# A nanobody against a cupin type-2 domain-containing protein

The target is a cupin type-2 domain-containing protein from Actinomycetes.

Target sequence: MPTAHADNSSDPTAGVSRTELQRSPSPTPGFEIIQTRFEIPVGKESGRHSHPGPEVGYIVQGDVDMVFDDRPVQHLHSGDPFLIPPGVIHNARNVGTIRTLMLSTYVVPVDQPLVTMY

Starting nanobody, numbered sequentially rather than by an antibody scheme: EVQLVESGGGLVQPGGSLRLSCAASGFTLGGNNTIGWVRRAPGKGEELVARIFIPNDYTYYADSVKGRFTISADISKNTAYLQMNSLRVEDTAVYYCARNADLGLRGGDDGIWGQGTLVTVSS

The predicted pose of the binder on its target:
């Protein structure tokens, strides 16, 4: 059993994880391709963040609201693709009843972190 | 418990060499992991020096060390290495080994770091 169970309910990002699946050079010099599996527990969210290149994604399971600072929420379900342009601040929220699984592929500069948190 | 433990730091003259080791426990380096070396010089922020995605031998080096440093792994010993040749005074820093340091979020992100090993390059 988790030792911080009561505190987990107050942390909106508790239990969220990104697992590296692949990493490869890109044909474009200075860029690389990263593929991840992203998991969000029920009632949790990724937090507001951005990437220095496009995120090309797919909802493997679950229901997700992709919340943006400057545009309408995108309501996503199992089987839906999504795209996050470079630098766009977004927050993926699990609004369903099961753990969200997302498959995401990024094309990003080799010399920058994948994630900037806000 | 997942751990990374660095060793091999010390005092070396300019032009010398050192090999840093990063022993992993609680997970297998041969899996889908990017292992990296990050350094922090006095009064400076963090610099990603090198990283390797072990399954396909895909490496990256910062321009400041390219041609002088080599990252590698020995899966049978569950240990990654940084071979540092032609050392310069500006290479003086605390060197940290990290798993997935550039992925950013909780879980498999930069939450797994060693304690660091000091490298001093000085006459």
């Amino acid at each position: 059993m988790p030792t911080a169970h009561a505190d987990n309910s107050s942390d909106p990002t508790a239990g969220v994880s990104r697992t590296e699946l692949q990493r490869s050079p890109s044909p474009t010099p200075g860029f690389e391709i990263i593929q991840t599996r992203f998991e969000i527990p029920v009632g949790k969210e990724s937090g507001r963040h951005s990437h220095p290149g496009p995120e090309v994604g797919y909802i493997v399971q679950g229901d997700v609201d992709m919340v943006f600072d400057d545009r309408p929420v995108q309501h996503l379900h199992s089987g839906d693709p999504f795209l996050i342009p470079p630098g766009v601040i977004h927050n993926a929220r699990n609004v369903g009843t099961i753990r969200t699984l997302m498959l995401s592929t990024y094309v990003v500069p080799v010399d920058q972190p994948l994630v900037t948190m806000y | 418990e997942v751990q990374l433990v660095e060793s091999g730091g010390g005092l070396v003259q300019p032009g010398g060499s050192l090999r840093l080791s990063c022993a992993a426990s609680g997970f297998t380096l041969g899996g889908n992991n990017t292992i990296g070396w990050v350094r922090r010089a006095p009064g400076k922020g963090e610099e990603l020096v090198a990283r390797i995605f072990i399954p396909n031998d895909y490496t990256y080096y910062a321009d400041s060390v390219k041609g002088r440093f080599t990252i590698s792994a020995d899966i049978s010993k569950n240990t990654a290495y940084l071979q540092m040749n032609s050392l310069r005074v500006e290479d003086t820093a605390v060197y940290y080994c990290a798993r997935n340091a550039d992925l950013g979020l909780r879980g498999g992100d930069d939450g797994i770091w060693g304690q660091g090993t000091l490298v001093t390059v000085s006459s």

All complexes described here are computed models, and the binding outcomes are predictions drawn from them, not measurements.

## The CDR2 face and neighbouring CDR3

The first variant changes the binder's phenylalanine 53 to leucine and leucine 103 to valine, and is predicted to bind far worse than the starting design, which remains the baseline. Phe53 normally lies against target Glu20, Gln22 and Arg23, while Leu103 meets target Glu20 and Leu114. Smaller side chains may fill these spaces poorly, but the variant cannot be placed reliably on the target.

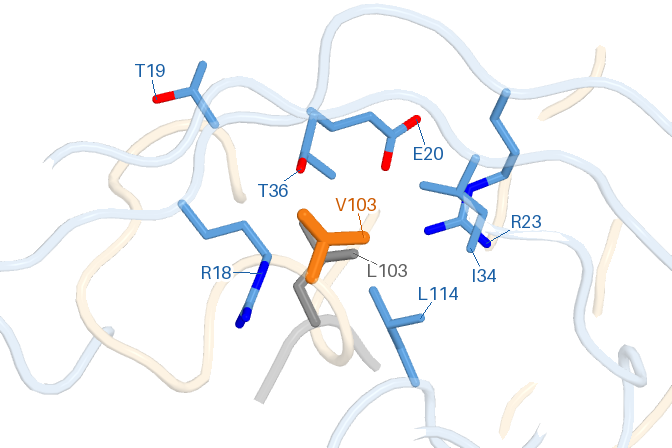
Leucine 103 to valine near target Arg18, Glu20 and Leu114, with the old side chain gray, the new one orange and target residues blue. Throughout, dashed lines are the polar contacts of just the one model drawn; a bond that most other predictions lack is treated as absent in the text.

Changing arginine 51 to glycine and asparagine 100 to arginine is expected to reduce affinity sharply. Binder Arg51 forms a salt bridge with target Glu32 and a hydrogen bond to the backbone of target Val110, and glycine can supply neither. With no dependable model of the complex, the new arginine's role is unknown.

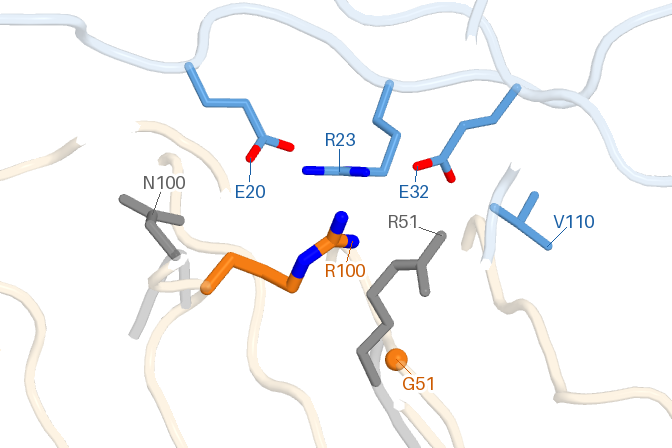
Arginine 51 to glycine and asparagine 100 to arginine, with target Glu20, Arg23, Glu32 and Val110.

With tyrosine 58 to asparagine and leucine 105 to valine, predicted binding is much worse. Tyr58 covers target Arg23, Ser24 and Pro25 and hydrogen-bonds to Glu32; Leu105 rests on target Arg18, Phe38, Val115 and Met117. No clear binding mode emerges, plausibly because both edits remove packing surface.

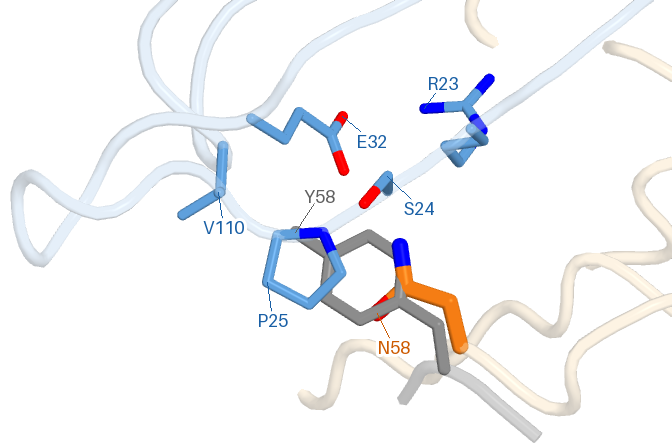
Tyrosine 58 to asparagine, with target Arg23, Ser24, Pro25 and Glu32.

Pairing phenylalanine 53 to leucine with leucine 105 to serine is also predicted to bind far worse. The variant gives up an aromatic ring and a hydrophobic side chain, and its placement is uncertain. Leu53 is common to two poor variants, which casts suspicion on it without isolating it.

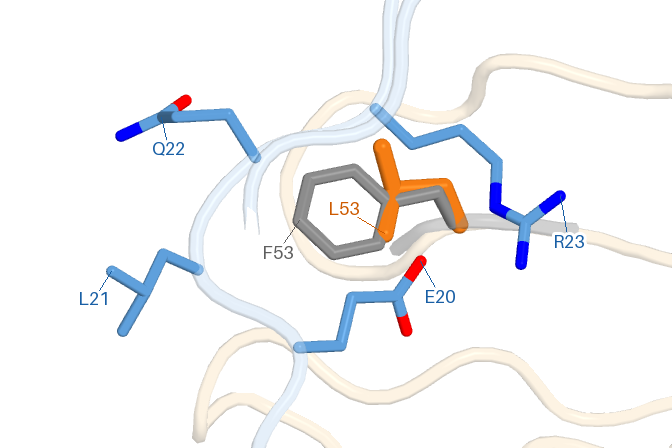
Phenylalanine 53 to leucine, overlaid on the baseline pose beside target Glu20 to Arg23.

## The start of CDR3 and the Glu20–Arg23 strand

Editing asparagine 100 to glycine and alanine 101 to proline is expected to enhance affinity. Ala101 has no lasting contact, whereas Pro101 sits against target Glu20 and hydrogen-bonds through its backbone to target Arg23. The binder shifts, and its Asp102 trades a salt bridge with Arg23 for packing against target Pro113 and Leu114, also escaping the like charge of target Glu32. A flexible glycine beside a rigid proline may allow this loop shape. Both edits enter the baseline.

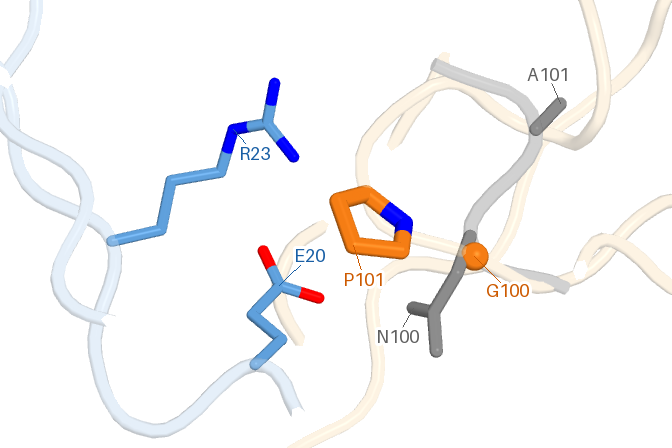
Asparagine 100 to glycine and alanine 101 to proline near target Glu20 and Arg23, with the old binder overlaid on the new pose.

The next variant combines asparagine 32 to serine, phenylalanine 53 to histidine, arginine 106 to histidine and glycine 108 to glutamate; its expected affinity falls steeply. Ser32 loses the asparagine's hydrogen bond to the backbone of target Leu21, and binder Thr34 loses its backbone bond to target Glu20. His53 gains a hydrogen bond to Glu20 and Glu108 reaches target Met117, but these apparently cannot offset a looser hold on the strand.

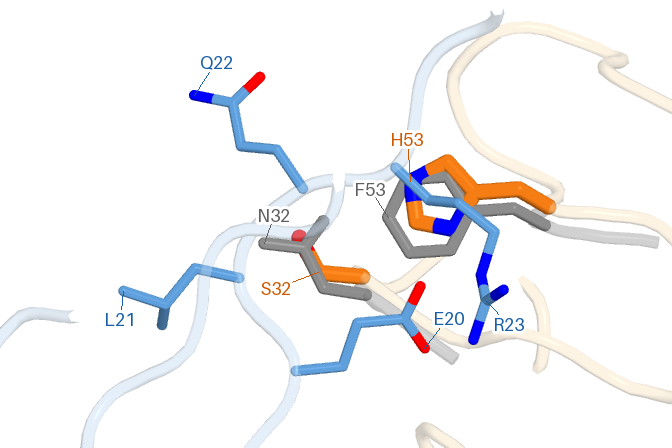
Phenylalanine 53 to histidine and asparagine 32 to serine, along target Glu20 to Arg23.

A variant with proline 101 to glycine and aspartate 102 to serine is predicted to bind much worse. Neither new residue keeps a stable contact, so the proline's packing disappears along with the aspartate's hydrogen bonds to the backbone of target Leu114 and Val115. The binder shifts and loses contacts in CDR1 and CDR2, suggesting that this pair helps seat the whole interface.

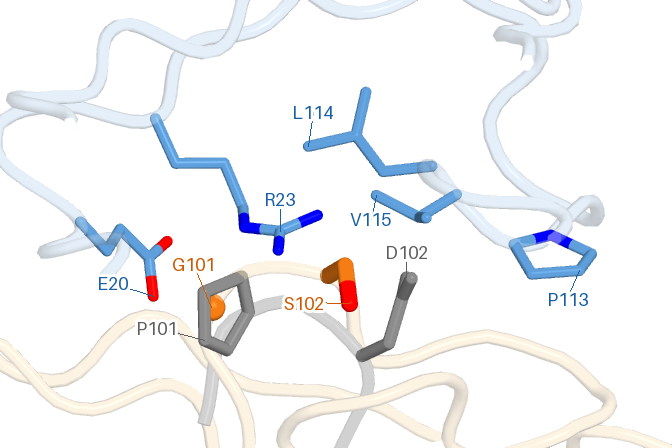
Proline 101 to glycine and aspartate 102 to serine, with target Glu20, Arg23 and Pro113 to Val115.

## CDR3 along the Pro113–Met117 loop

Together, leucine 105 to serine, glycine 107 to alanine, glycine 108 to serine and aspartate 109 to glycine are expected to enhance affinity. In the current baseline, Leu105 no longer has a persistent partner. After the edits, Ser105 meets target Pro113, Ala107 meets Met117 and Ser108 meets Val115, while position 109 stays unengaged. Small side chains seem to fit this nonpolar stretch, though no single edit can be credited. All four are carried forward.

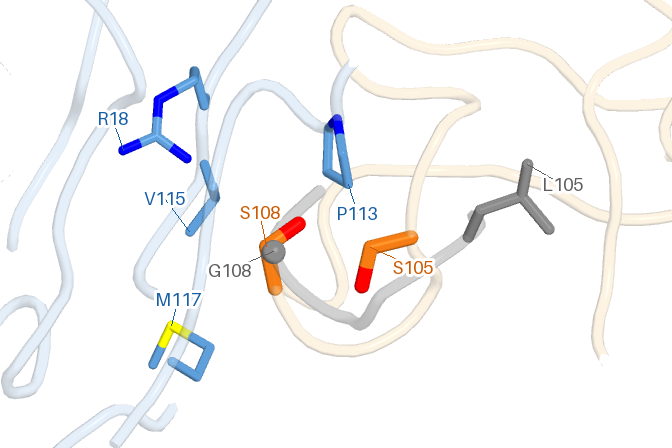
Leucine 105 to serine and glycine 108 to serine, with target Arg18, Pro113, Val115 and Met117.

## Around the target's Arg18, Glu20 and Arg23

Changing threonine 34 to isoleucine, glycine 100 to glutamate, glycine 104 to arginine and aspartate 110 to lysine greatly reduces predicted affinity. Isoleucine lacks the hydroxyl with which Thr34 bonds to target Glu20 and Arg23, and lysine reverses the charge that pairs binder Asp110 with target Arg18. Either could matter, but no trustworthy complex is available to show it.

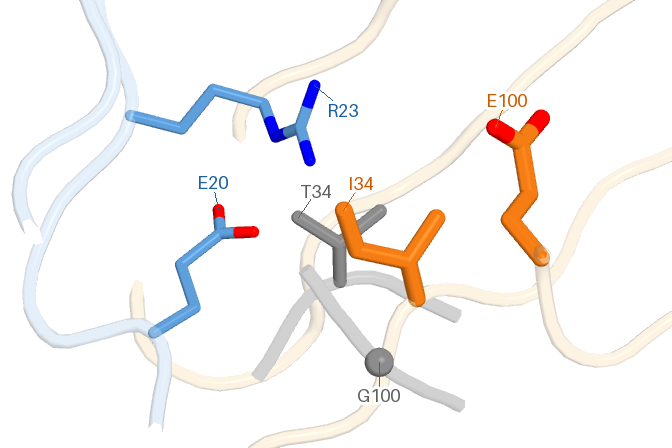
Threonine 34 to isoleucine and glycine 100 to glutamate, with target Glu20 and Arg23.

The combination of threonine 34 to arginine, proline 101 to histidine, glycine 104 to isoleucine and serine 108 to valine is predicted to bind far worse. Compact Thr34 and Pro101 both lie directly against target Glu20 and Arg23. Every replacement is larger, so crowding is a reasonable guess, although the new contacts are unresolved.

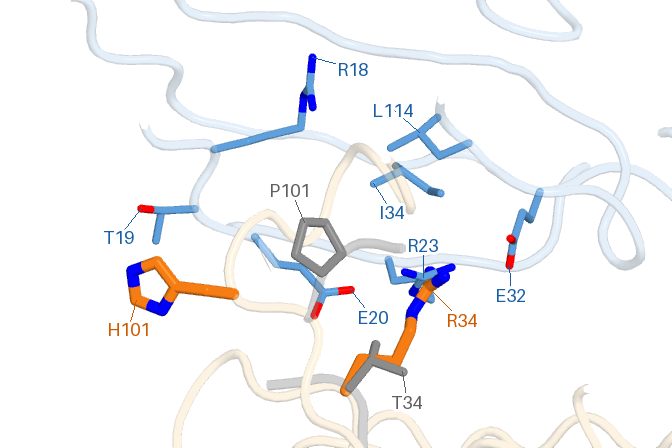
Proline 101 to histidine and threonine 34 to arginine, overlaid on the baseline pose near target Arg18, Glu20 and Arg23.

Threonine 28 to serine, asparagine 33 to aspartate, proline 101 to alanine and aspartate 102 to threonine are jointly expected to reduce affinity severely. Contacts at the first three positions are unchanged. Thr102, however, only leans on target Val115, without the aspartate's hydrogen bonds to the loop backbone. Binder Asp110 also loses its bond to the backbone of target Arg18.

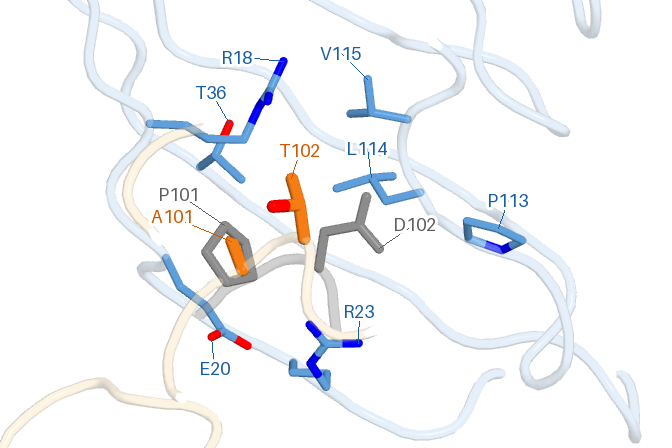
Proline 101 to alanine and aspartate 102 to threonine, with target Arg18, Glu20, Arg23 and Pro113 to Val115.

With arginine 51 to glutamine, asparagine 56 to tryptophan, serine 105 to leucine and aspartate 110 to tyrosine, the nanobody is predicted to bind much worse. The charges that pair with target Glu32 and Arg18 are gone, and a bulky ring replaces the amide that bonds to the backbone of target Arg23. These losses may explain why no convincing complex forms in the model.

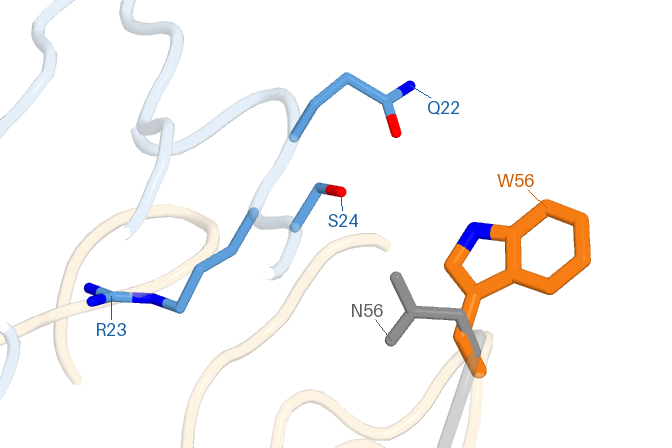
Asparagine 56 to tryptophan, overlaid on the baseline pose beside target Gln22, Arg23 and Ser24.

## CDR3 between the target's strand and loop

Another variant carries threonine 28 to serine, proline 55 to serine, proline 101 to alanine and aspartate 102 to threonine, and a large loss of affinity is expected. It again removes the carboxylate that holds target Leu114 and Val115. This time the binder's position is uncertain, which the contacts do not explain, since neither Thr28 nor Pro55 engages the target consistently.

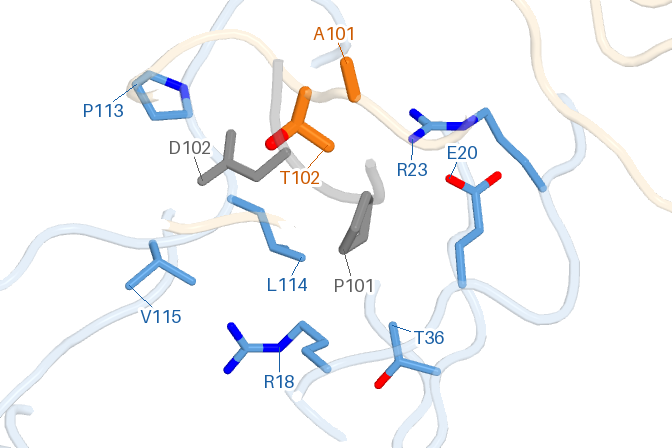
Aspartate 102 to threonine and proline 101 to alanine, near target Glu20, Arg23, Leu114 and Val115.

On their own, proline 101 to alanine and aspartate 102 to threonine still give far worse predicted binding, so this pair is sufficient for a large loss. Ala101 keeps its backbone bond to target Arg23 but leaves Arg18. Thr102 touches target Leu114 and Val115 without hydrogen-bonding to them, and binder Ser105 and Asp110 also lose contacts. The missing carboxylate is a likely cause, though its effect cannot be separated from the proline's.

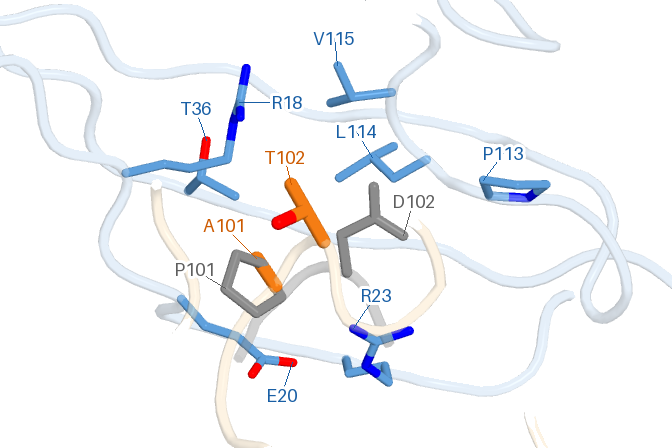
Proline 101 to alanine and aspartate 102 to threonine, among target Arg18, Glu20, Arg23, Leu114 and Val115.

Editing alanine 107 to isoleucine and aspartate 110 to glutamine is expected to reduce affinity greatly. Gln110 keeps the hydrogen bond to the backbone of target Arg18 but, being neutral, forfeits the salt bridge. Ile107 comes away from target Met117, and nearby binder residues release Pro113 and Val115. Both lost charge and added bulk may contribute.

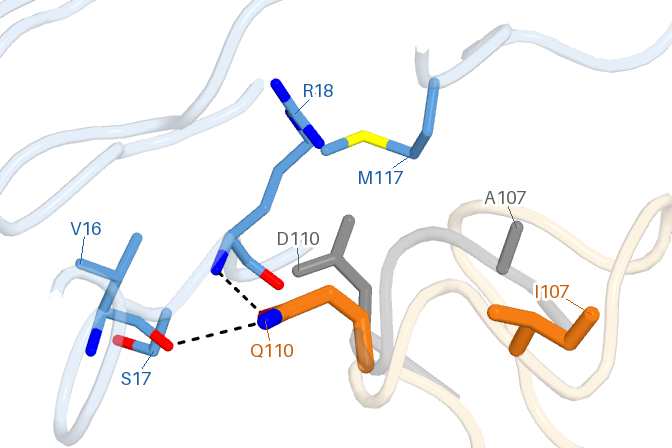
Aspartate 110 to glutamine and alanine 107 to isoleucine, with target Ser17, Arg18 and Met117.

## CDR2 and the target's Glu32

A variant with asparagine 33 to aspartate, arginine 51 to threonine, tyrosine 58 to proline and proline 101 to glycine is predicted to bind far worse. It removes both side chains that bond to target Glu32, as well as the proline ring lying against target Arg18 and Glu20. Probably too little support remains, and the model finds no reliable arrangement.

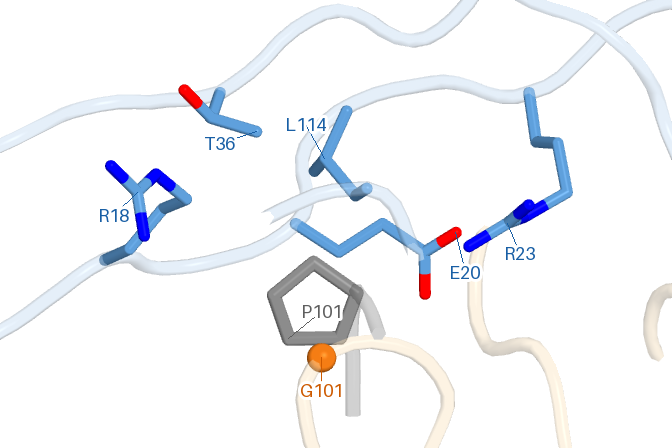
Proline 101 to glycine, overlaid on the baseline pose near target Arg18, Glu20 and Arg23.

## The interface as a whole

The best design combines asparagine 100 to glycine, alanine 101 to proline, leucine 105 to serine, glycine 107 to alanine, glycine 108 to serine and aspartate 109 to glycine. It is predicted to bind far better than the start, with a confidently modelled interface.

Final sequence: EVQLVESGGGLVQPGGSLRLSCAASGFTLGGNNTIGWVRRAPGKGEELVARIFIPNDYTYYADSVKGRFTISADISKNTAYLQMNSLRVEDTAVYYCARGPDLGSRASGDGIWGQGTLVTVSS

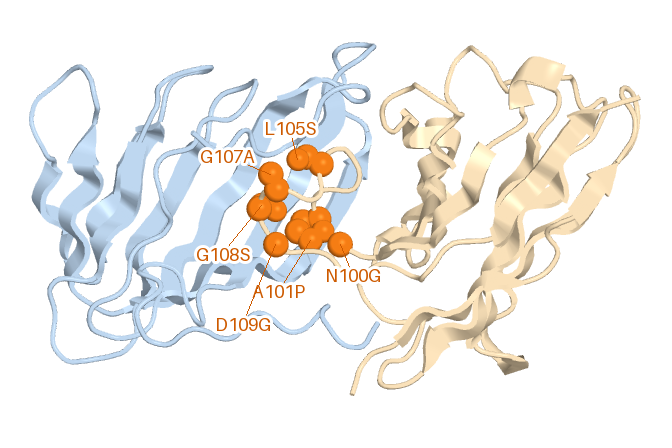
The final complex, with the target pale blue, the binder pale orange and side chains that differ from the start as orange spheres.

Along the target's Glu20–Pro25 strand, the predictions favor small hydrogen-bonding side chains at binder Asn32, Thr34 and Asn56, with aromatic rings at Phe53 and Tyr58. Binder Tyr60 extends the packing to target Val110 and Asp111. They also favor complementary charges: binder Arg51 for target Glu32, and binder Asp110 for target Arg18.

In CDR3, the preferred pattern is Gly100 and Pro101, then Asp102 to bond with the target loop's backbone, and small residues at 105, 107 and 108 against target Pro113, Met117 and Val115. Because every variant combines edits, these preferences are inferences. The predictions argue against shrinking the aromatics, removing either salt bridge, replacing the Pro101–Asp102 pair or adding bulk where compact residues already meet the target.